The target was excinuclease ABC subunit C from Ignavibacteriota, or possibly one domain of it, with the sequence: METFFTYIIFSPSKNRFYVGSTNDIQRRLNEHNSGQTKSTRPGKPWNLVFLKEFSSKSEAMKLEIKIKKRGIKRFLNDIQPG

The starting binder was an antibody Fv: VH: EVQLVESGGGLVQPGKSLKLSCEASGFTVNDFVMHWVRQAPGRGLESVAYIKAGSSKTKYADAVKGRFTVSRDNAKNLLFLQMNILKSEDTAMYYCARQEYIIDYWGQGTMVTVSS VL: DIQMTQSPSSLPASLGDRVTINCQASQDIGYQLNWYQQKPGKAPKLLIYYRIFLQDGVPSRFSGSGSGRDSSFTISSLESEDIGSYYCQQTESSMYTFGPGTKLEIK

Here is the predicted structure of the unmutated complex.
Amino acid sequence: METFFTYIIFSPSKNRFYVGSTNDIQRRLNEHNSGQTKSTRPGKPWNLVFLKEFSSKSEAMKLEIKIKKRGIKRFLNDIQPG
Amino acid sequence: EVQLVESGGGLVQPGKSLKLSCEASGFTVNDFVMHWVRQAPGRGLESVAYIKAGSSKTKYADAVKGRFTVSRDNAKNLLFLQMNILKSEDTAMYYCARQEYIIDYWGQGTMVTVSS
Amino acid sequence: DIQMTQSPSSLPASLGDRVTINCQASQDIGYQLNWYQQKPGKAPKLLIYYRIFLQDGVPSRFSGSGSGRDSSFTISSLESEDIGSYYCQQTESSMYTFGPGTKLEIK
């Protein structure tokens, strides 16, 4: 019954994206926005712009890796409706 | 700030054509996926068409495919819906809507009535 | 196409009531579900995205929940400004589809 997520967040102040995976999306967003993650601390607050649910950790991590290899902005353009 | 204003609605006879416009302010139309969504009187929301950001690629609902065309004019920051061979079932309020990641802004709509 | 249903179609309620509206997709849509409010004579307004997240400026009395095909939208304590129609929308497929709507009325 465990659920895993791939997510993308955007910082308006830094004009930067960040991609990750987690088993608890609400806790993870709170960690980013409270400054608990060093790499994203300078860019708070972060807005959620993509979320995909998986039943396995490996599938969520595979999508995260795919997004990193493709480039986050390019991936977001790829997934526009149609 | 972000604002969408539809125009071009009206009363038309079946089989005729009508072109709707959506004027955007506070953002560049070409940077976003833009949608047309309609609502028949007393009925629910129905997706009609969209045009992808930064491209001419479009998608249409089956009910309007071959009759409606969505386009934009980047110089004027306008979105259009060309509606041909209008039918009574096309009678609806027509909204344009902006999608960055989620559809986040809607216009107030323009009414199209198709009646003999 | 992914078909969407909503229940109830009409929901009379009293101020202060806890209100729940249900939405079901014809297949598993994961978190690809939004909720919109439409007040009479107005354009739809996004309330909830990705099934559970509140749009900025939306009061905390609104919430979303569910899994798979099934989603719920809840108002914890109904206020008079909440009157209107509520629509779910799936965003899993390339052509988005809306539920038929639920009309929320004061009785």

Residues are numbered sequentially along each chain, not by an antibody scheme. All structures and binding effects described here were computed, not measured.

The site ran from a target helix bearing I25, Q26 and L29, across a largely hydrophobic sheet including F5, F17 and the strand from L48 to E53, to L76 and the C-terminal tail of Q80, P81 and G82. The light chain covered the helix and much of the strand. The heavy chain reached the sheet through CDR-H3 and gathered around the tail.

Round 1 combined heavy-chain Y50H with light-chain Y31K. The heavy-chain tyrosine had lain against target P81 and G82, hydrogen bonding to their backbone, and the light-chain tyrosine had covered target F5, L51 and E53. The variant was predicted to bind worse than the starting design, which remained the baseline. The lysine kept the same neighbours, but the histidine reached only P81. Losing G82 or giving up an aromatic face on the sheet could have been responsible.

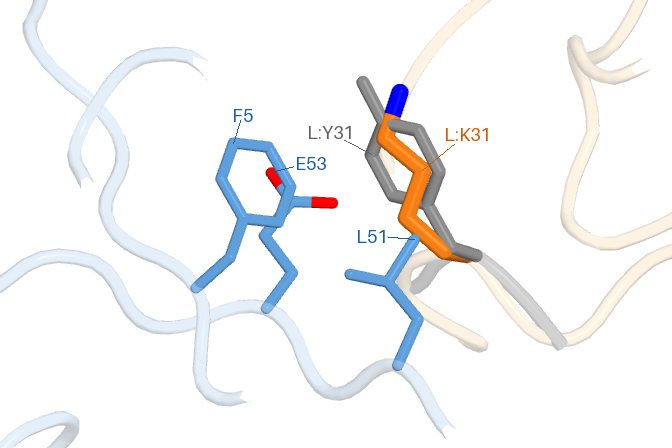
Light-chain Y31K beside target F5, L51 and E53, with the old side chain gray, the new one orange and target residues blue. Dashes in these pictures mark polar contacts in a single prediction; the description keeps to bonds found in a majority of the models.

In round 2, heavy-chain Q99R and Y101H altered CDR-H3, where the glutamine had touched target P81 and the tyrosine had rested on target F17, V49 and L76. The modelled interface deteriorated. The arginine still met P81, but the histidine retained only V49, and heavy-chain V33 lost its contact with P81. A smaller, more polar ring probably covered the hydrophobic patch less well, although the added charge may also have mattered.

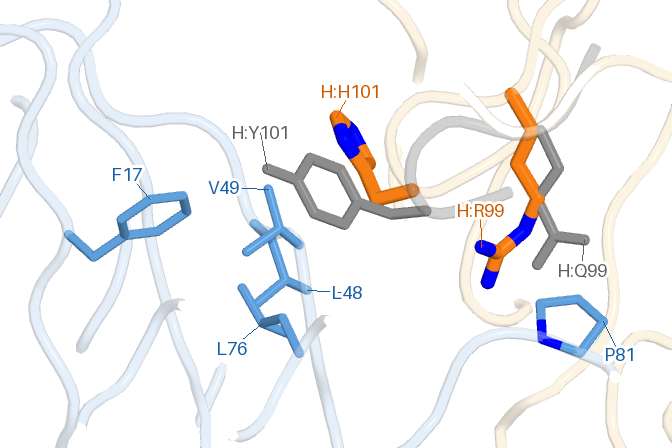
Heavy-chain Y101H and Q99R with target F17, L48, V49, L76 and P81.

Round 3 paired heavy-chain Y101R, over that same patch, with light-chain F53Y, where the phenylalanine had nestled among target I25, Q26, L29 and L48. This combination was predicted to be severely damaging. The binder could not be placed reliably, so its new contacts were unknown. Both edits brought polar groups to mostly nonpolar surroundings, where shedding water may have been costly.

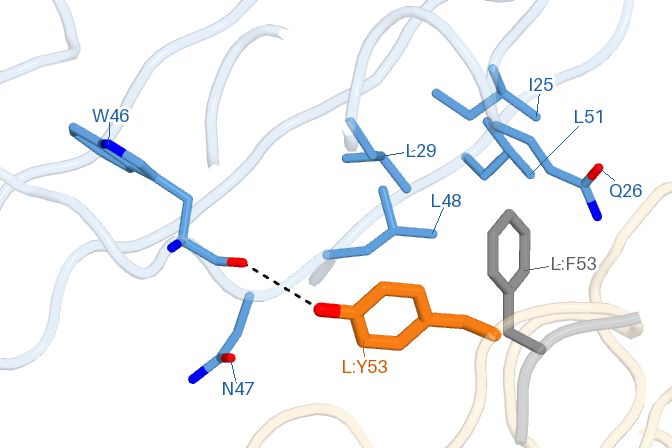
Light-chain F53Y among target residues including I25, Q26, L29 and L48.

Heavy-chain Y101L came with light-chain S94T in round 4. The tyrosine had spanned target F17, V49 and L76, whereas the serine had only grazed target P81 and G82. The result was expected to be a much weaker binder, and no dependable bound arrangement emerged. Leucine is hydrophobic but lacks the reach and flat face of tyrosine, which suggested that shape mattered here, though the threonine's effect was not separated.

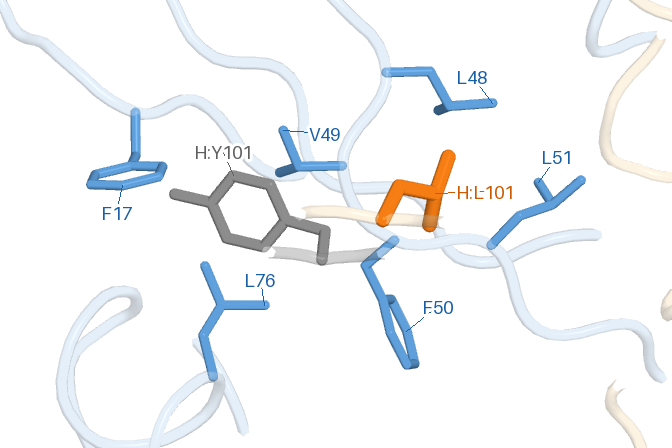
Heavy-chain Y101L near target residues including F17, V49 and L76.

Round 5 introduced heavy-chain N30G and G54K, at positions without lasting target contact, and light-chain Y49L, at a framework position that had brushed target L48. The design was superior by the score and became the baseline, with all three edits carried forward. The new heavy-chain residues still made no stable contact, and the leucine remained at the fringe of L48, so their contacts did not explain the gain. In this baseline, light-chain E92 formed a salt bridge with target K52, and heavy-chain Y50 rested on target P81 without its earlier hydrogen bonds.

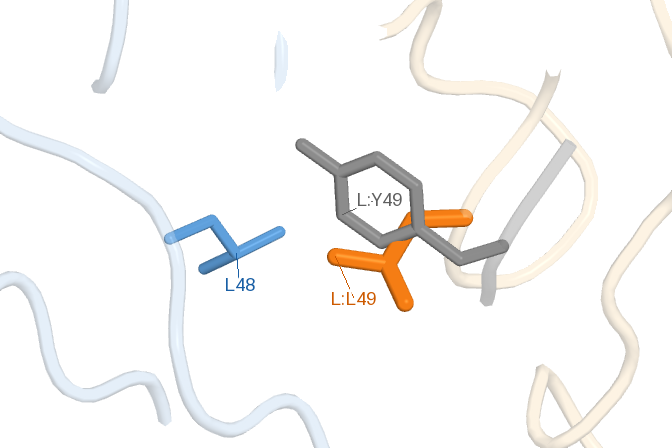
Light-chain Y49L next to target L48.

Round 6 made the light-chain edits G30F and Y50F. The glycine had scarcely reached target E53, while the tyrosine had lain along target L48, F50 and L51 and hydrogen bonded to the backbone of V49. The variant was predicted to bind worse. Light-chain F30 gained no real contact, and light-chain F50 lay against the strand, V49 included, without the hydrogen bond. The salt bridge from light-chain E92 to target K52 also vanished. The loss of these polar interactions was a plausible cause.

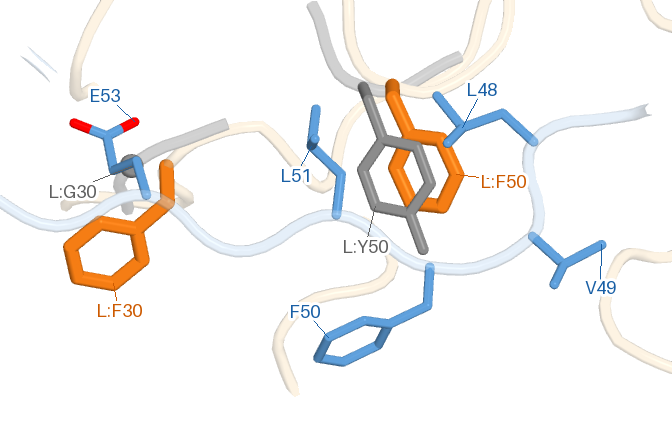
Light-chain Y50F and G30F with target L48, V49, F50, L51 and E53.

In round 7, light-chain Y50D replaced the same strand-binding tyrosine, and light-chain Y96S replaced a ring that had touched target P81. By the score, the design was far inferior to the baseline. Its position on the target was too uncertain for contacts to be assigned. Both edits removed aromatic surface, and a carboxylate was probably a poor partner for the strand's hydrophobic side chains.

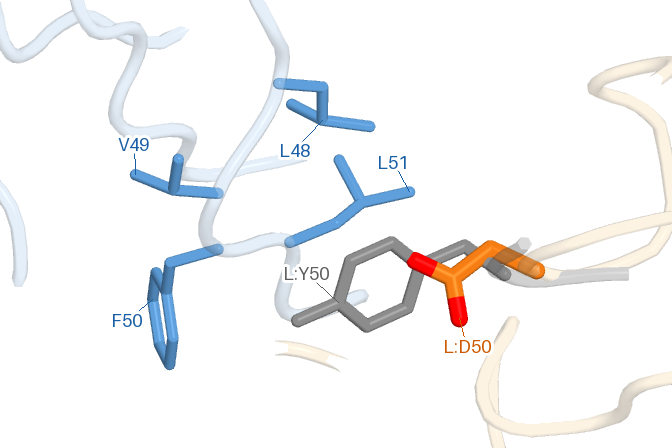
Light-chain Y50D beside target L48, V49, F50 and L51.

Round 8 took the hydroxyls from two tyrosines that had flanked target P81, through heavy-chain Y50F and light-chain Y96F. The pair was predicted to be damaging. Both rings still met P81, and the heavy-chain ring also touched G82, but heavy-chain K52 no longer rested on target Q80. The tail may have settled differently, although the contacts of the edited residues offered little explanation.

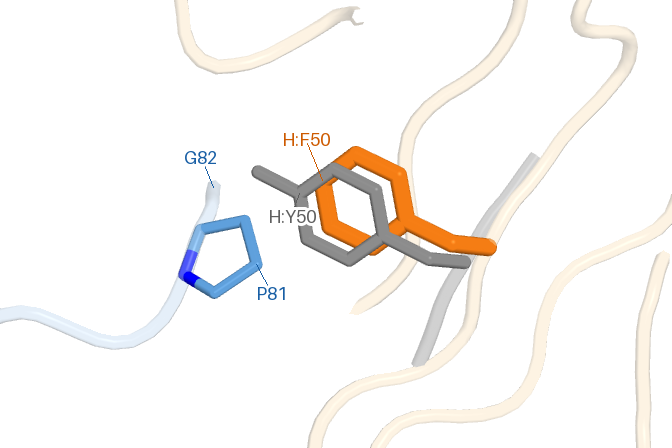
Heavy-chain Y50F with target P81 and G82.

Round 9 combined heavy-chain Y50R, at the ring beside target P81, with light-chain Y50E, at the ring along target L48 to L51. The variant was predicted to bind far worse, and it yielded no trustworthy model of the complex. Like aspartate, glutamate may have been ill suited to the hydrophobic strand, but the arginine could have shared the blame.

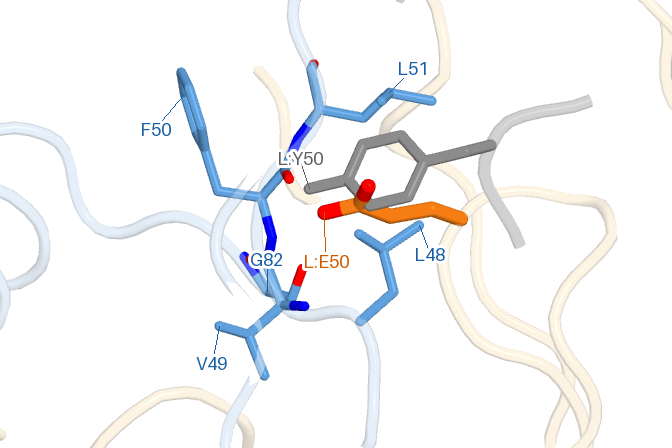
Light-chain Y50E with target L48, V49, F50, L51 and G82.

Round 10 brought together heavy-chain Y101L and light-chain G30H and Y50W. The old residues had, respectively, covered the target patch around F17, skimmed target E53 and bound the strand around target V49. The modelled interface deteriorated sharply, leaving the binder's placement unresolved. Tryptophan is bulkier than tyrosine and cannot reproduce its hydroxyl geometry, but heavy-chain Y101L had already appeared in a similarly poor design, so the tryptophan's own effect remained unclear.

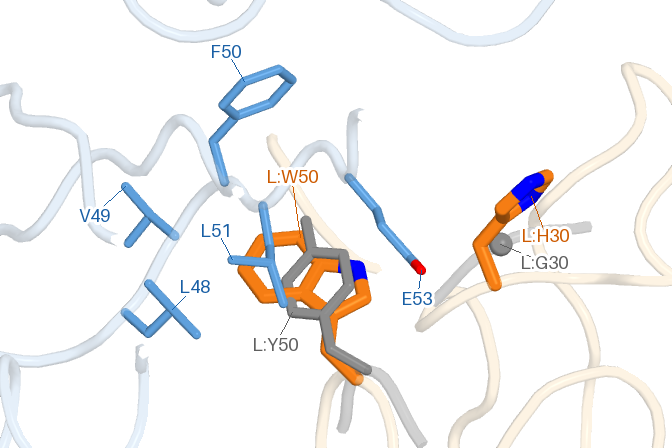
Light-chain Y50W and G30H near target L48, V49, F50, L51 and E53.

In round 11, heavy-chain Y101F removed the hydroxyl from the ring on target F17, V49 and L76, and light-chain E92G removed the partner of target K52. A weaker binder was expected from this pair. The phenylalanine preserved the tyrosine's contacts, whereas the glycine made no persistent contact. The missing salt bridge was therefore the more visible explanation, although a role for the hydroxyl could not be excluded.

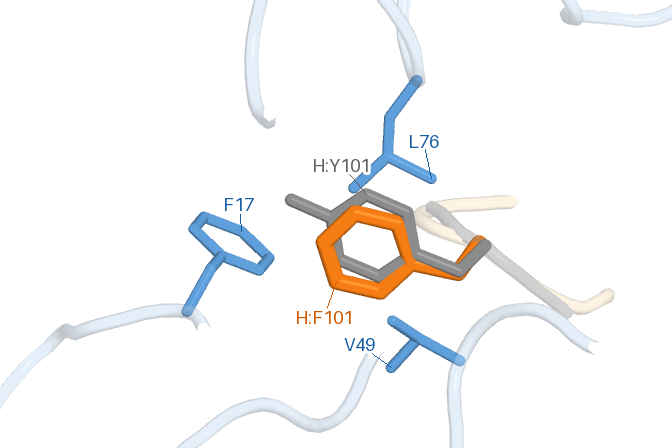
Heavy-chain Y101F with target F17, V49 and L76.

Round 12 made the heavy-chain edits Y50S and I102F. The tyrosine had leaned on target P81, and the isoleucine had made no consistent target contact. The modelled interface improved, and both edits entered the baseline. The serine only grazed P81 and G82, and the phenylalanine just reached target L48, but heavy-chain K52 and K59 now both lay against target G82. A smaller residue may have given the tail room to approach these lysines, though the phenylalanine could also have contributed.

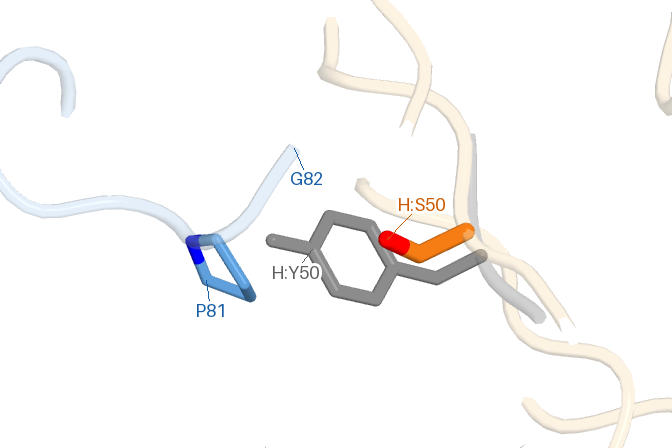
Heavy-chain Y50S beside target P81 and G82.

Round 13 applied heavy-chain S50V and light-chain L49Y, the latter restoring the starting residue. The serine had been in marginal contact with target P81 and G82, as had the leucine with target L48. The design was predicted to bind better and became the baseline. The valine now sat against P81 and the tyrosine against L48. Heavy-chain K59 and the backbone of light-chain S94 gained hydrogen bonds to the backbone of target G82, and light-chain Y50 added packing against target V49. In exchange, heavy-chain Y101 lost target L76, and light-chain Y31 lost a backbone hydrogen bond to target E53. Valine plausibly supplied nonpolar contact without crowding the tail, while tyrosine reached farther than leucine, but neither edit was tested alone.

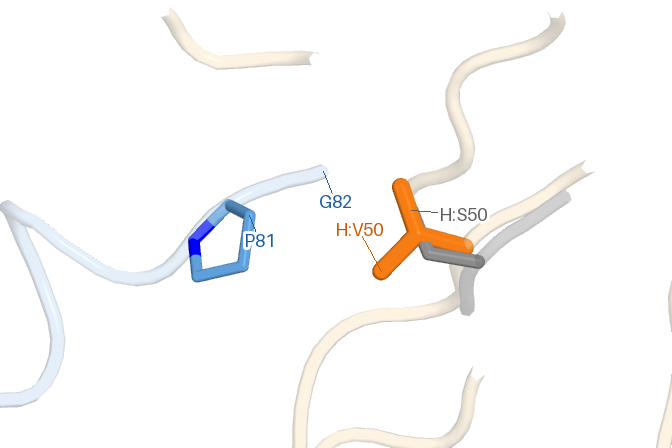
Heavy-chain S50V with target P81 and G82.

In round 14, heavy-chain Y101V replaced the ring on target F17 and V49, and light-chain Q32D replaced a hydrogen-bond partner of the target L51 backbone. The variant was far inferior by the score. The valine kept only V49, and the aspartate hardly reached L51. The hydrogen bond from heavy-chain K59 to target G82 and the salt bridge from light-chain E92 to target K52 were also lost. Both new side chains were probably too short for their predecessors' roles, and aspartate also lacks glutamine's hydrogen-bond donor.

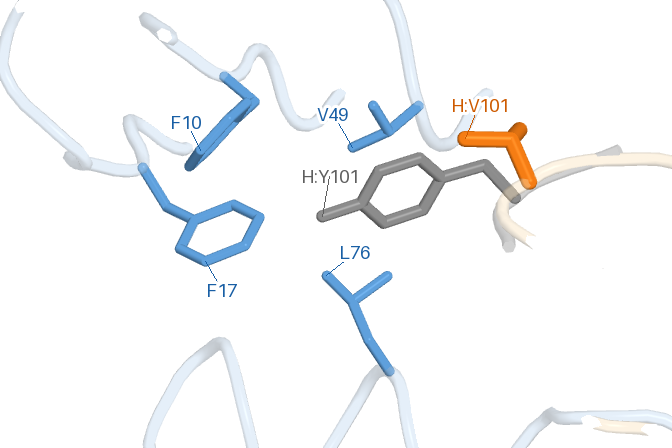
Heavy-chain Y101V near target F10, F17, V49 and L76.

Round 15 combined heavy-chain Y101P with light-chain Y31F and Y49F. The heavy-chain tyrosine had touched target F17 and V49, light-chain Y31 had covered target F5, L51 and E53, and light-chain Y49 had met target L48. Together the edits were predicted to be highly damaging. Both phenylalanines kept their contacts, but the proline lost F17, and heavy-chain K59 again lost its hydrogen bond to target G82. Proline, which removes the aromatic ring and constrains the loop backbone, seemed the likeliest cause, although it was not isolated.

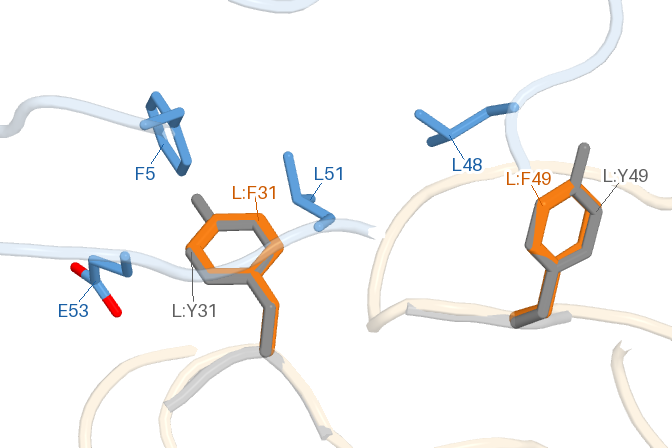
Light-chain Y31F and Y49F with target F5, L48, L51 and E53.

The best design overall was that of round 13: VH: EVQLVESGGGLVQPGKSLKLSCEASGFTVGDFVMHWVRQAPGRGLESVAVIKAKSSKTKYADAVKGRFTVSRDNAKNLLFLQMNILKSEDTAMYYCARQEYFIDYWGQGTMVTVSS VL: DIQMTQSPSSLPASLGDRVTINCQASQDIGYQLNWYQQKPGKAPKLLIYYRIFLQDGVPSRFSGSGSGRDSSFTISSLESEDIGSYYCQQTESSMYTFGPGTKLEIK

It differed from the start by heavy-chain N30G, Y50V, G54K and I102F, the light chain having returned to its original sequence. It was expected to be a much stronger binder than the starting design, and its interface was modelled with confidence.

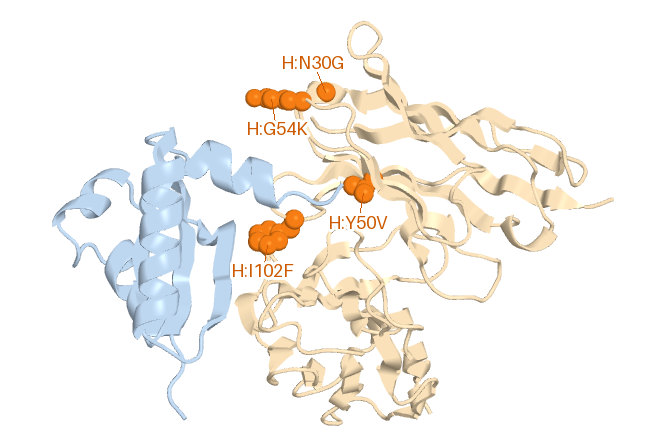
The whole final complex, with the target pale blue, the binder pale orange and side chains that differ from the start shown as orange spheres.

Taken together, the predictions favored aromatic cover over the target's hydrophobic sheet and helix. Light-chain Y50 offered both a ring for the strand and a hydroxyl for the target V49 backbone, and heavy-chain Y101 covered target F17 and V49. Every design that replaced either was predicted to bind worse, although other edits always accompanied the replacement. Light-chain Y31, Y49 and F53 extended this aromatic surface. Polar anchors came from light-chain Q32, long enough to reach the target L51 backbone, and light-chain E92, an acid opposite target K52.

At the target's tail, the predictions favored a compact residue at heavy-chain position 50, with valine against P81 in the best design, alongside the ring of light-chain Y96. Hydrogen-bond partners surrounded the target backbone there: heavy-chain K52 for N77, D78 and Q80, and heavy-chain K59 and the light-chain S94 backbone for G82. The predictions argued against placing charges on the hydrophobic patches, trading the central tyrosines for short or aliphatic side chains, and stripping away the polar anchors along the strand.